Sequence variants of a minibinder against an Azospirillaceae DNA transformation protein

The target was a DNA transformation protein from Azospirillaceae, with the sequence: MAVSPDFLDHILDLLAPLGPVEAPRLFGGRGLTLHGRNFGLITRDDTLYLKADAISQATFEAAGCIRFAPWADKPHRSLGYYTPPEGALDEPDELLRWARLAVDAALRAPAKAPKKAKAPAAAKKKNLADMLLE

The starting design was a 78-residue minibinder: SEKSEMIQRMLIEVFDNAFQAAYTSRLEIRRLERELRTGESEFTPEELREMIRALREKIREIYEKMMREFDEILKLDD

Predicted complex (target, then binder):
Amino acid sequence: MAVSPDFLDHILDLLAPLGPVEAPRLFGGRGLTLHGRNFGLITRDDTLYLKADAISQATFEAAGCIRFAPWADKPHRSLGYYTPPEGALDEPDELLRWARLAVDAALRAPAKAPKKAKAPAAAKKKNLADMLLE
Amino acid sequence: SEKSEMIQRMLIEVFDNAFQAAYTSRLEIRRLERELRTGESEFTPEELREMIRALREKIREIYEKMMREFDEILKLDD
Repeated sequence: MAVSPDFLDHILDLLAPLGPVEAPRLFGGRGLTLHGRNFGLITRDDTLYLKADAISQATFEAAGCIRFAPWADKPHRSLGYYTPPEGALDEPDELLRWARLAVDAALRAPAKAPKKAKAPAAAKKKNLADMLLE
Repeated sequence: SEKSEMIQRMLIEVFDNAFQAAYTSRLEIRRLERELRTGESEFTPEELREMIRALREKIREIYEKMMREFDEILKLDD
């Protein structure tokens, strides 16, 4: 089973003011990314979770948000994601406020250094098509 | 505990890194799909489809590696 197309479209419409949000597939659910950084996820039961970190975690908890715990046998382990507060999905400006906190957390996360393509210095030359893919 | 906090940090980093690693390939797929739609490409449609297929496989491998890394990290839990 996958995330409902109607639910996904609704979330993407609500989040459009953030910029070019993408929703890559993830094991029946969806990530929500902005410029390659994941700030949200939607599980296959159509539940939206937003990224928190050490700066924002208390705000989510104080609002009664539900923590994402993807390992049933280790319920204390999480990925640092929380639902928005009850009712926020019905109030677009509220959802954007919470989503902005998630984007801020995603931007604070350490950037992965770009992987430099290794030139095969002494490697054998391949056909033209193979070389063009490098 | 410090160990518990370390495990939690490692899980979060693995998750974040997987999305960043996949991003370059997703951008390339989007570019190639545009070339396929417009026909404005130095490659044939069949070549473009093969390149896209290879990039999708690369993305799948990134997430499979992420899942294996989760499994290894969780073995550190008591």

All structures and changes in binding described here were predicted rather than measured.

The candidate with Phe70→Ile + Leu74→Ser was predicted to bind far more weakly than the starting design, which remained the parent sequence. On the binder's second helix, Phe70 had rested against target Trp71 and Leu79, and Leu74 against target Trp71, Lys74 and Arg77. No reliable complex was obtained, perhaps because the smaller side chains left this patch poorly covered.

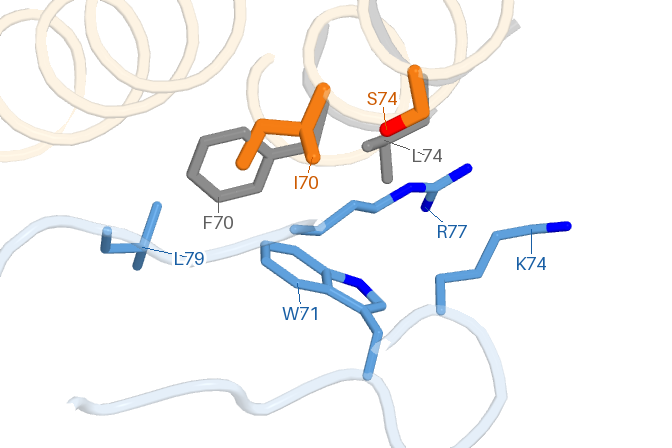
Phe70→Ile + Leu74→Ser, with old side chains in gray, new ones in orange and target Trp71, Lys74, Arg77 and Leu79 in blue. These views use one predicted model apiece and draw its polar contacts as dashes; a bond that most other predictions lack is treated as absent in the text.

Gln8→Ser + Phe19→Tyr was computed to be strongly unfavorable and was dropped. On the first helix, Gln8 had hydrogen-bonded to target Arg77 and the Ser78 backbone, while Phe19 had lain among target residues including Pro24, Leu26 and Asn38. Serine may have been too short, or the tyrosine hydroxyl hard to bury, but the candidate could not be placed with confidence.

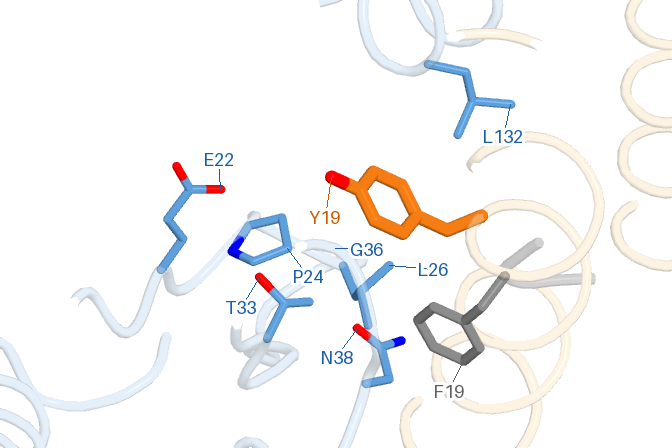
Phe19→Tyr near target Pro24, Leu26, Thr33 and Asn38.

Ile7→Glu + Asp16→Val gave a far worse predicted binder and was not kept. Ile7 had leaned on target Arg77, and Asp16, further along the first helix, had formed a salt bridge with target Lys51. The new arrangement was uncertain, although valine could not have supplied that charge pairing.

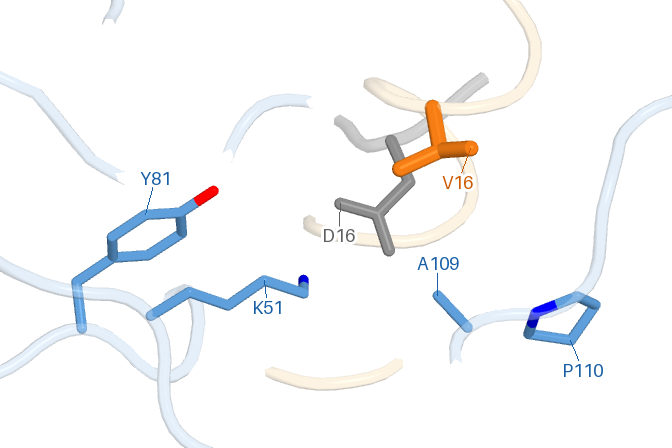
Asp16→Val, overlaid on the parent pose, near target Lys51 and Tyr81.

Leu11→Val + Phe15→Leu was modelled as a regression from the parent sequence, which was retained. Position 11 exchanged target Trp71 and Arg77 for Leu79. Phe15 had reached target Leu26, Leu41, Leu79 and Tyr81, of which leucine kept only Leu26. Some contacts appeared elsewhere, but binder Ser4, Ile7 and Gln8 lost interactions with target Arg77, suggesting that the smaller hydrophobic pair seated the helix less well.

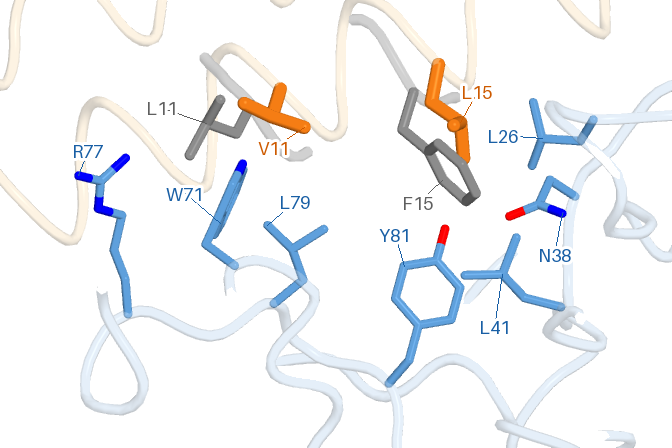
Leu11→Val + Phe15→Leu among target Leu26, Leu41, Trp71, Arg77, Leu79 and Tyr81.

The prediction for Leu11→Tyr + Tyr23→Arg was severely impaired binding, and the pair was discarded. Leu11 had fitted against target Trp71 and Arg77, and Tyr23, later in the same helix, against target His35 and Gly36. A ring at position 11 may have crowded the site, but without a dependable structure neither mutation could be singled out.

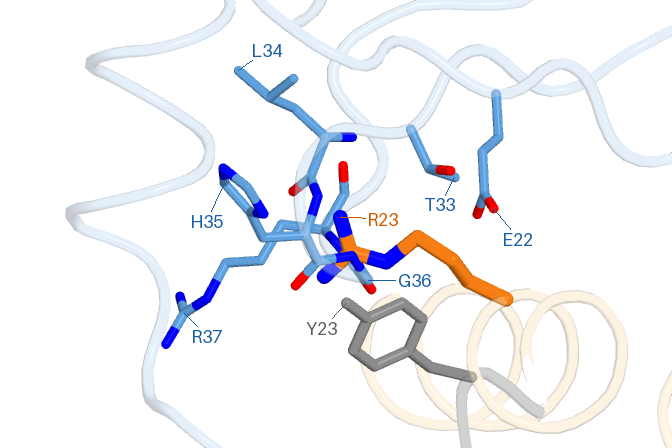
Tyr23→Arg, overlaid on the parent pose, near target Glu22, His35 and Gly36.

Carrying Phe15→Tyr + Asp16→Leu, the binder was expected to bind far worse than the parent sequence, which stood. The mutations added a hydroxyl to the ring facing target Leu41 and Leu79 and removed the acidic partner of target Lys51. Either mismatch in polarity might explain why no well-defined complex emerged.

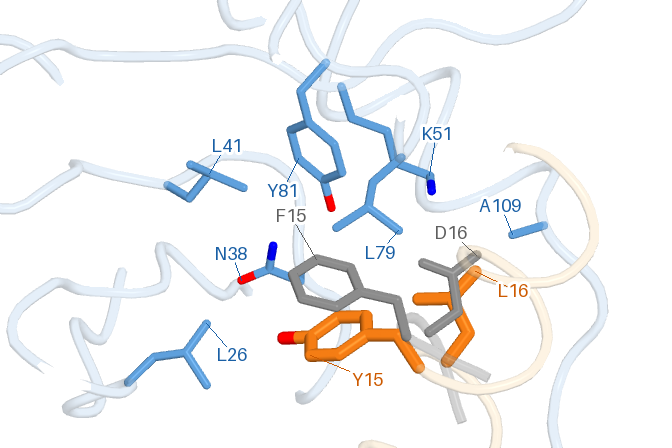
Phe15→Tyr + Asp16→Leu, overlaid on the parent pose, with target Leu41, Lys51, Leu79 and Tyr81.

The candidate with Met51→Arg + Phe70→Trp was a much weaker predicted binder and was set aside. Both sites lay on the second helix, where Met51 had made no lasting target contact and Phe70 had met target Trp71 and Leu79. The larger indole was thus the likelier cause, though the pose was too uncertain to confirm this.

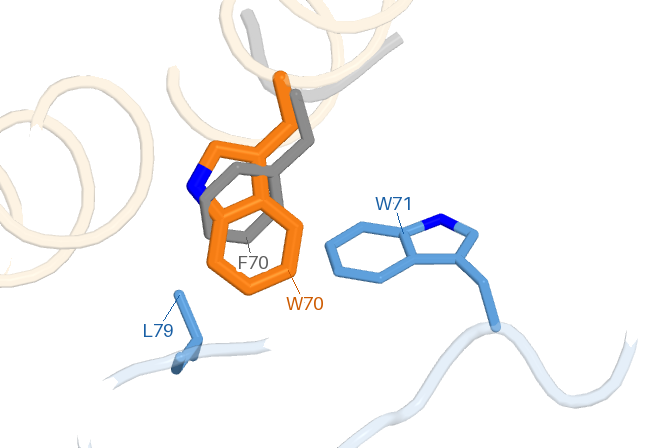
Phe70→Trp beside target Trp71 and Leu79.

Leu11→Trp + Asp16→Gln was highly unfavorable in the prediction and was rejected. No trustworthy pose was found. Tryptophan may have overfilled the space leucine had occupied by target Trp71 and Arg77, while glutamine, though polar, lacked the charge that had paired with target Lys51.

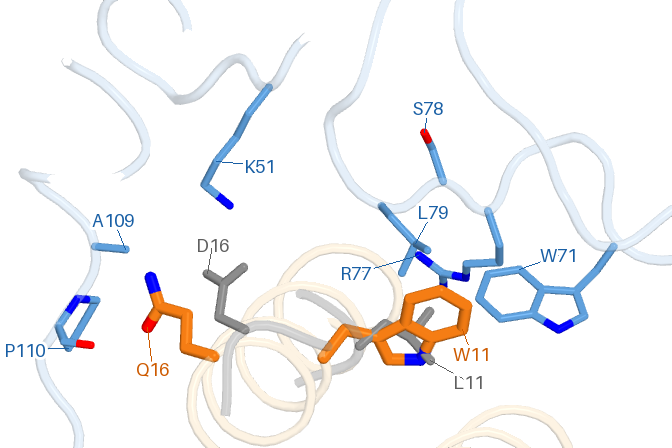
Leu11→Trp + Asp16→Gln, overlaid on the parent pose, with target Lys51, Trp71 and Arg77.

Tyr23→Val + Phe70→Leu gave a better predicted binder, which became the parent sequence. The pose shifted, and position 23 moved from target His35 and Gly36 to Leu26 and Thr33. Leu70 kept target Trp71 but lost Leu79. Binder Ile12 gained target Gly80, Phe15 traded target Leu26 for Phe68, and Asp16 gained a hydrogen bond to target Tyr81, while Gln20 lost one to target Lys112. The compact valine may have let the helix settle more favorably, although its effect was not isolated.

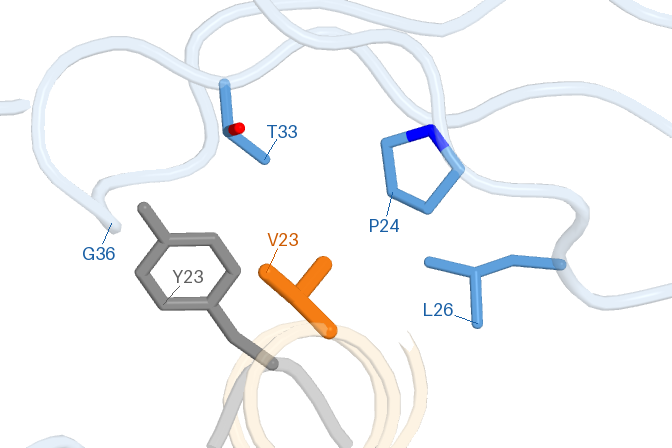
Tyr23→Val, with the earlier binder overlaid on the new pose, near target Pro24, Leu26, Thr33 and Gly36.

Leu11→Glu + Arg31→Lys was computed as a large regression from this new parent and was not adopted. Position 31 made no persistent target contact in either form. Glu11 formed a salt bridge with target Arg77, but the packing against target Trp71 disappeared, as did the hold of binder Ser4 and Ile7 on that arginine. An ion pair was apparently a poor substitute for hydrophobic fit here.

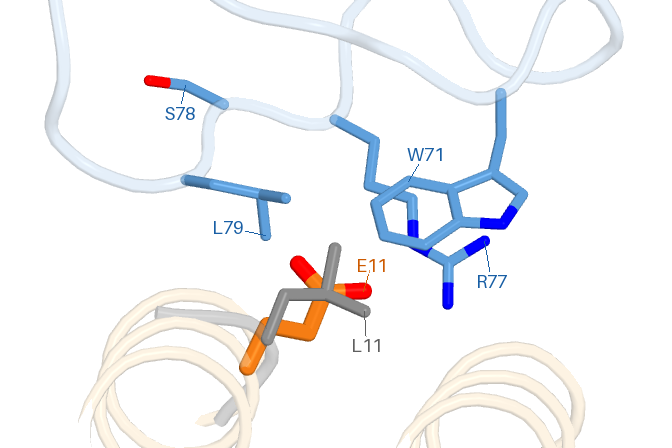
Leu11→Glu with target Trp71, Arg77, Ser78 and Leu79.

Modelling of Glu28→Asn + Phe43→Glu indicated essentially unaltered binding, so the parent was kept. Neither original residue had engaged the target steadily. Asn28, on the first helix, now met target Lys116 and Ala117, the loop residue Glu43 grazed target Ala119, and binder Arg31 hydrogen-bonded to the target Ala117 backbone. This lysine- and alanine-rich stretch may be too flexible to reward added contacts.

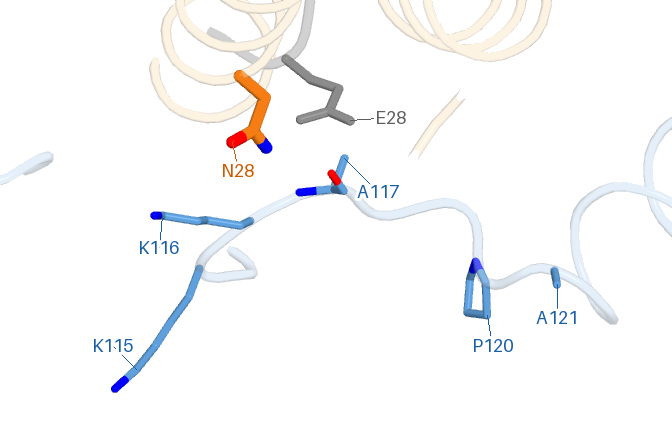
Glu28→Asn near target Lys115, Lys116 and Ala117.

With Thr24→Asn + Glu28→Leu, the binder was predicted to bind much like the parent sequence, which stayed in place. Position 24 exchanged a glancing contact with target Pro114 for one with Gly36, and Leu28 found no stable partner. The hydrogen bond from binder Asp16 to target Tyr81 was lost, suggesting that it contributed little.

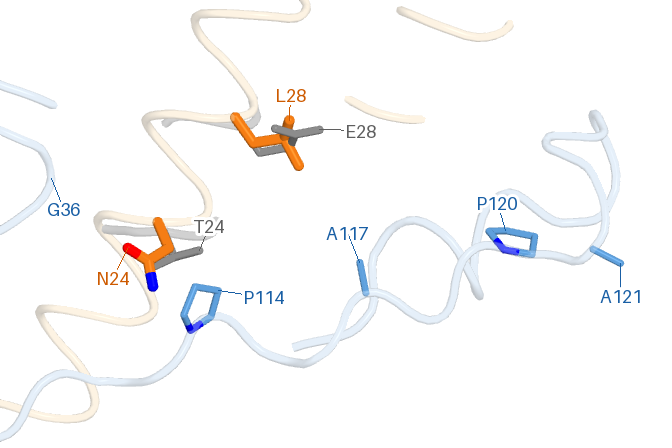
Thr24→Asn + Glu28→Leu near target Gly36, Pro114 and Ala117.

The candidate with Phe19→Val + Leu70→Phe was a stronger predicted binder and was carried forward as the parent sequence. Val19 retained target Leu26 and Asn38 but gave up Gly31, Leu41 and Tyr81, while the restored Phe70 reached target Leu79 as well as Trp71. Binder Ala18 gained target Phe27, Val23 moved from target Leu26 to Pro24, and Gln20 hydrogen-bonded to the target Asn38 backbone, although Leu74 lost target Arg77. A closer approach around the smaller residue 19, fuller packing at 70, or both could account for the gain.

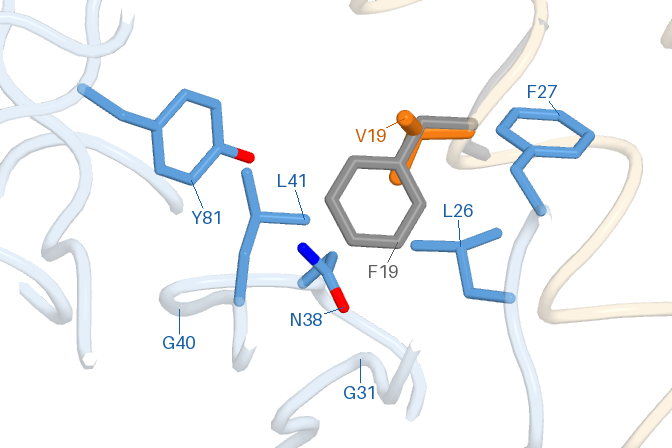
Phe19→Val among target Leu26, Phe27, Asn38, Leu41 and Tyr81.

Val23→Tyr + Phe70→Trp was computed to be very unfavorable and was discarded. Val23 had nestled against target Pro24, Thr33 and Asn38, whereas tyrosine met only target Gly36. Trp70 kept the partners of Phe70, but the pose shifted, and despite some new contacts, binder Phe15 lost target Phe68 and Ala18 lost target Phe27. Added bulk at one or both sites probably displaced the helices.

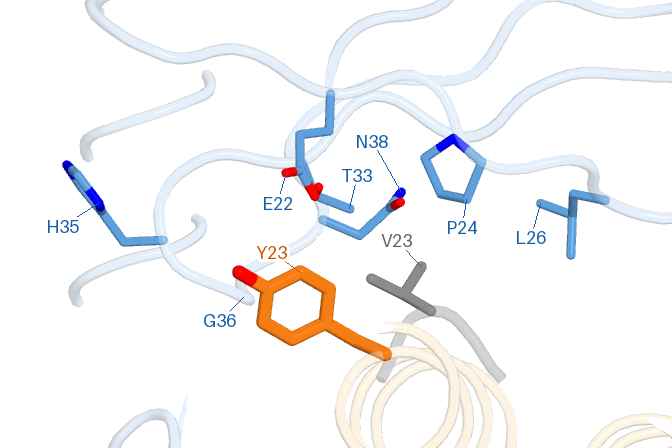
Val23→Tyr near target Pro24, Thr33, Gly36 and Asn38.

Glu28→Ile + Met51→Ile produced no appreciable change in predicted binding and was not retained. Position 28 lost a faint contact with target Ala117, while position 51 went from brushing target Ala119 to resting on Leu128. Contact with the target's C-terminal region again seemed to count for little.

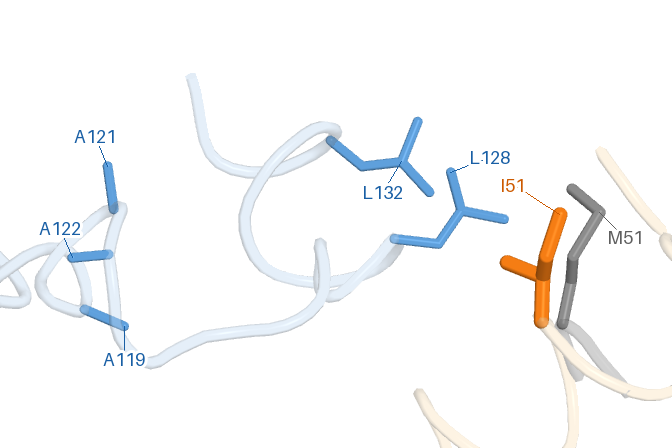
Met51→Ile near target Ala119, Leu128 and Leu132.

Asp77→Glu + Asp78→Ala was modelled as no real change from the parent sequence, which was kept. In the binder's terminal loop, Asp77 had formed salt bridges with target Lys74 and Arg77 and a hydrogen bond with target His76. Glutamate preserved only the arginine bridge, and position 78 had no steady partner before or after. The lost interactions were perhaps too exposed to solvent to matter much.

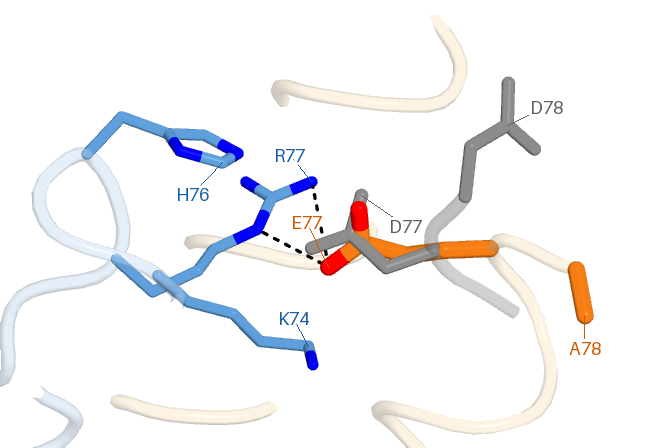
Asp77→Glu + Asp78→Ala, with the earlier binder overlaid on the new pose, beside target Lys74, His76 and Arg77.

The prediction for Ser4→Glu + Phe15→Val was impaired binding, and the candidate was dropped. Near the start of the first helix, Glu4 kept the backbone hydrogen bond to target Arg77 and replaced the serine's side-chain bond with a salt bridge. Phe15 had contacted target Leu41, Phe68, Leu79 and Tyr81, but valine reached only Leu79. The pose shifted, and binder residues 19, 20 and 23 each lost a partner, plausibly because the hydrophobic pocket was underfilled.

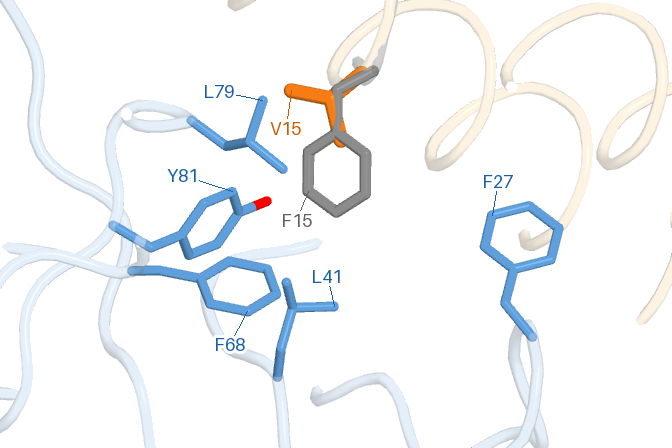
Phe15→Val among target Leu41, Phe68, Leu79 and Tyr81.

Carrying Ser4→Asp + Glu28→Ala, the binder was expected to bind about as well as the parent sequence and did not replace it. Despite a shift in pose, Asp4 kept the backbone hydrogen bond to target Arg77 and formed a salt bridge with it, while position 28 still only skimmed target Ala117. This tolerance of an acid at position 4 pointed to Phe15→Val as the likelier cause of the preceding loss.

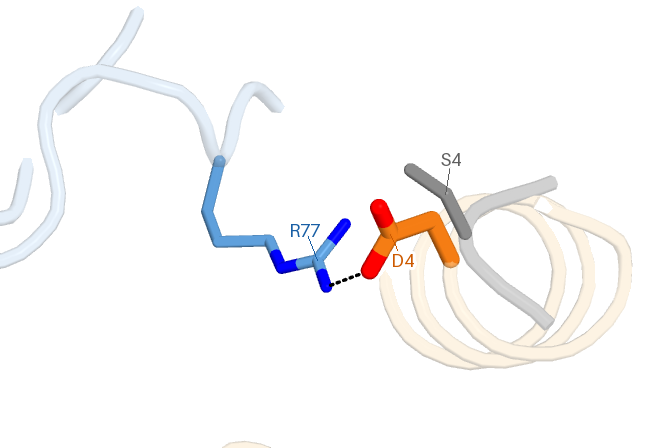
Ser4→Asp beside target Arg77.

The candidate with Glu42→Lys + Glu47→Asn was comparable to the parent in predicted binding and was not carried forward. Neither position 42, in the connecting loop, nor position 47, on the second helix, held a consistent target contact before or after mutation, which probably explains why their charges mattered little.

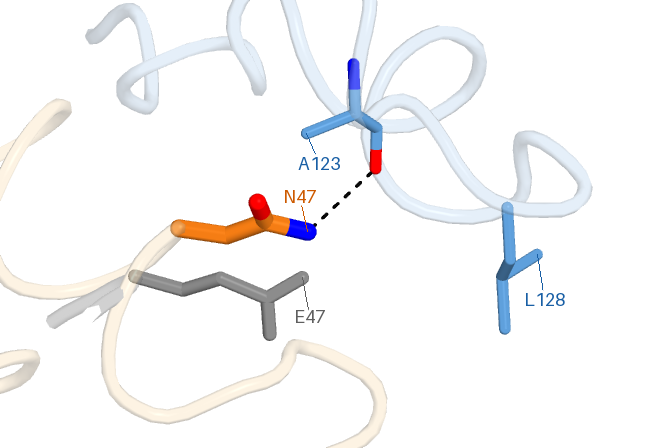
Glu47→Asn with target Ala123 and Leu128.

The best design overall differed from the start by Phe19→Val + Tyr23→Val, position 70 having returned to phenylalanine. It was predicted to bind far better than the starting design, through a confidently modelled interface, and had the sequence: SEKSEMIQRMLIEVFDNAVQAAVTSRLEIRRLERELRTGESEFTPEELREMIRALREKIREIYEKMMREFDEILKLDD

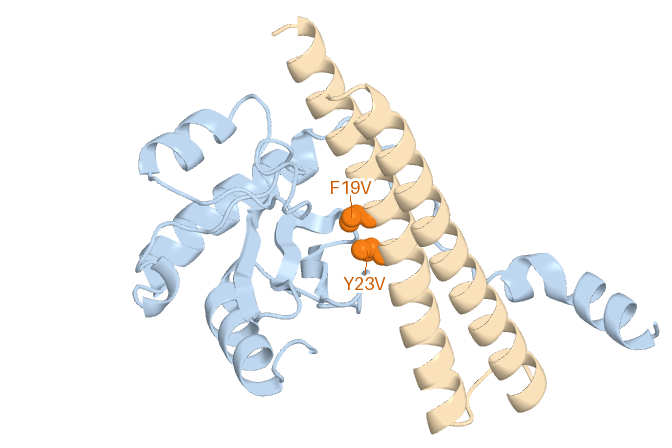
The final complex, with the target in pale blue, the binder in pale orange and the Phe19→Val + Tyr23→Val side chains as orange spheres.

Taken together, the predictions favored a hydrophobic interface with closely matched side-chain sizes, although paired mutations left each single-site preference an inference. Binder Phe15 filled the pocket of target Leu41, Phe68, Leu79 and Tyr81, and binder Leu11, Phe70 and Leu74 gathered around target Trp71. Leucine at position 70 also appeared in an improved candidate. Compact valines were preferred together at 19 and 23, facing target Pro24, Leu26, Thr33 and Asn38. Among the polar contacts, binder Asp16 paired with target Lys51, while Gln8, a serine or aspartate at 4 and an acid at 77 held target Arg77.

The predictions disfavored candidates that shrank or hydroxylated Phe15, made Leu11 smaller, aromatic or charged, removed the charge of Asp16, or introduced tyrosine at 19 or 23 or tryptophan at 70. They gave no evident reward for changing the binder's connecting loop or adding contacts with the target's C-terminal region.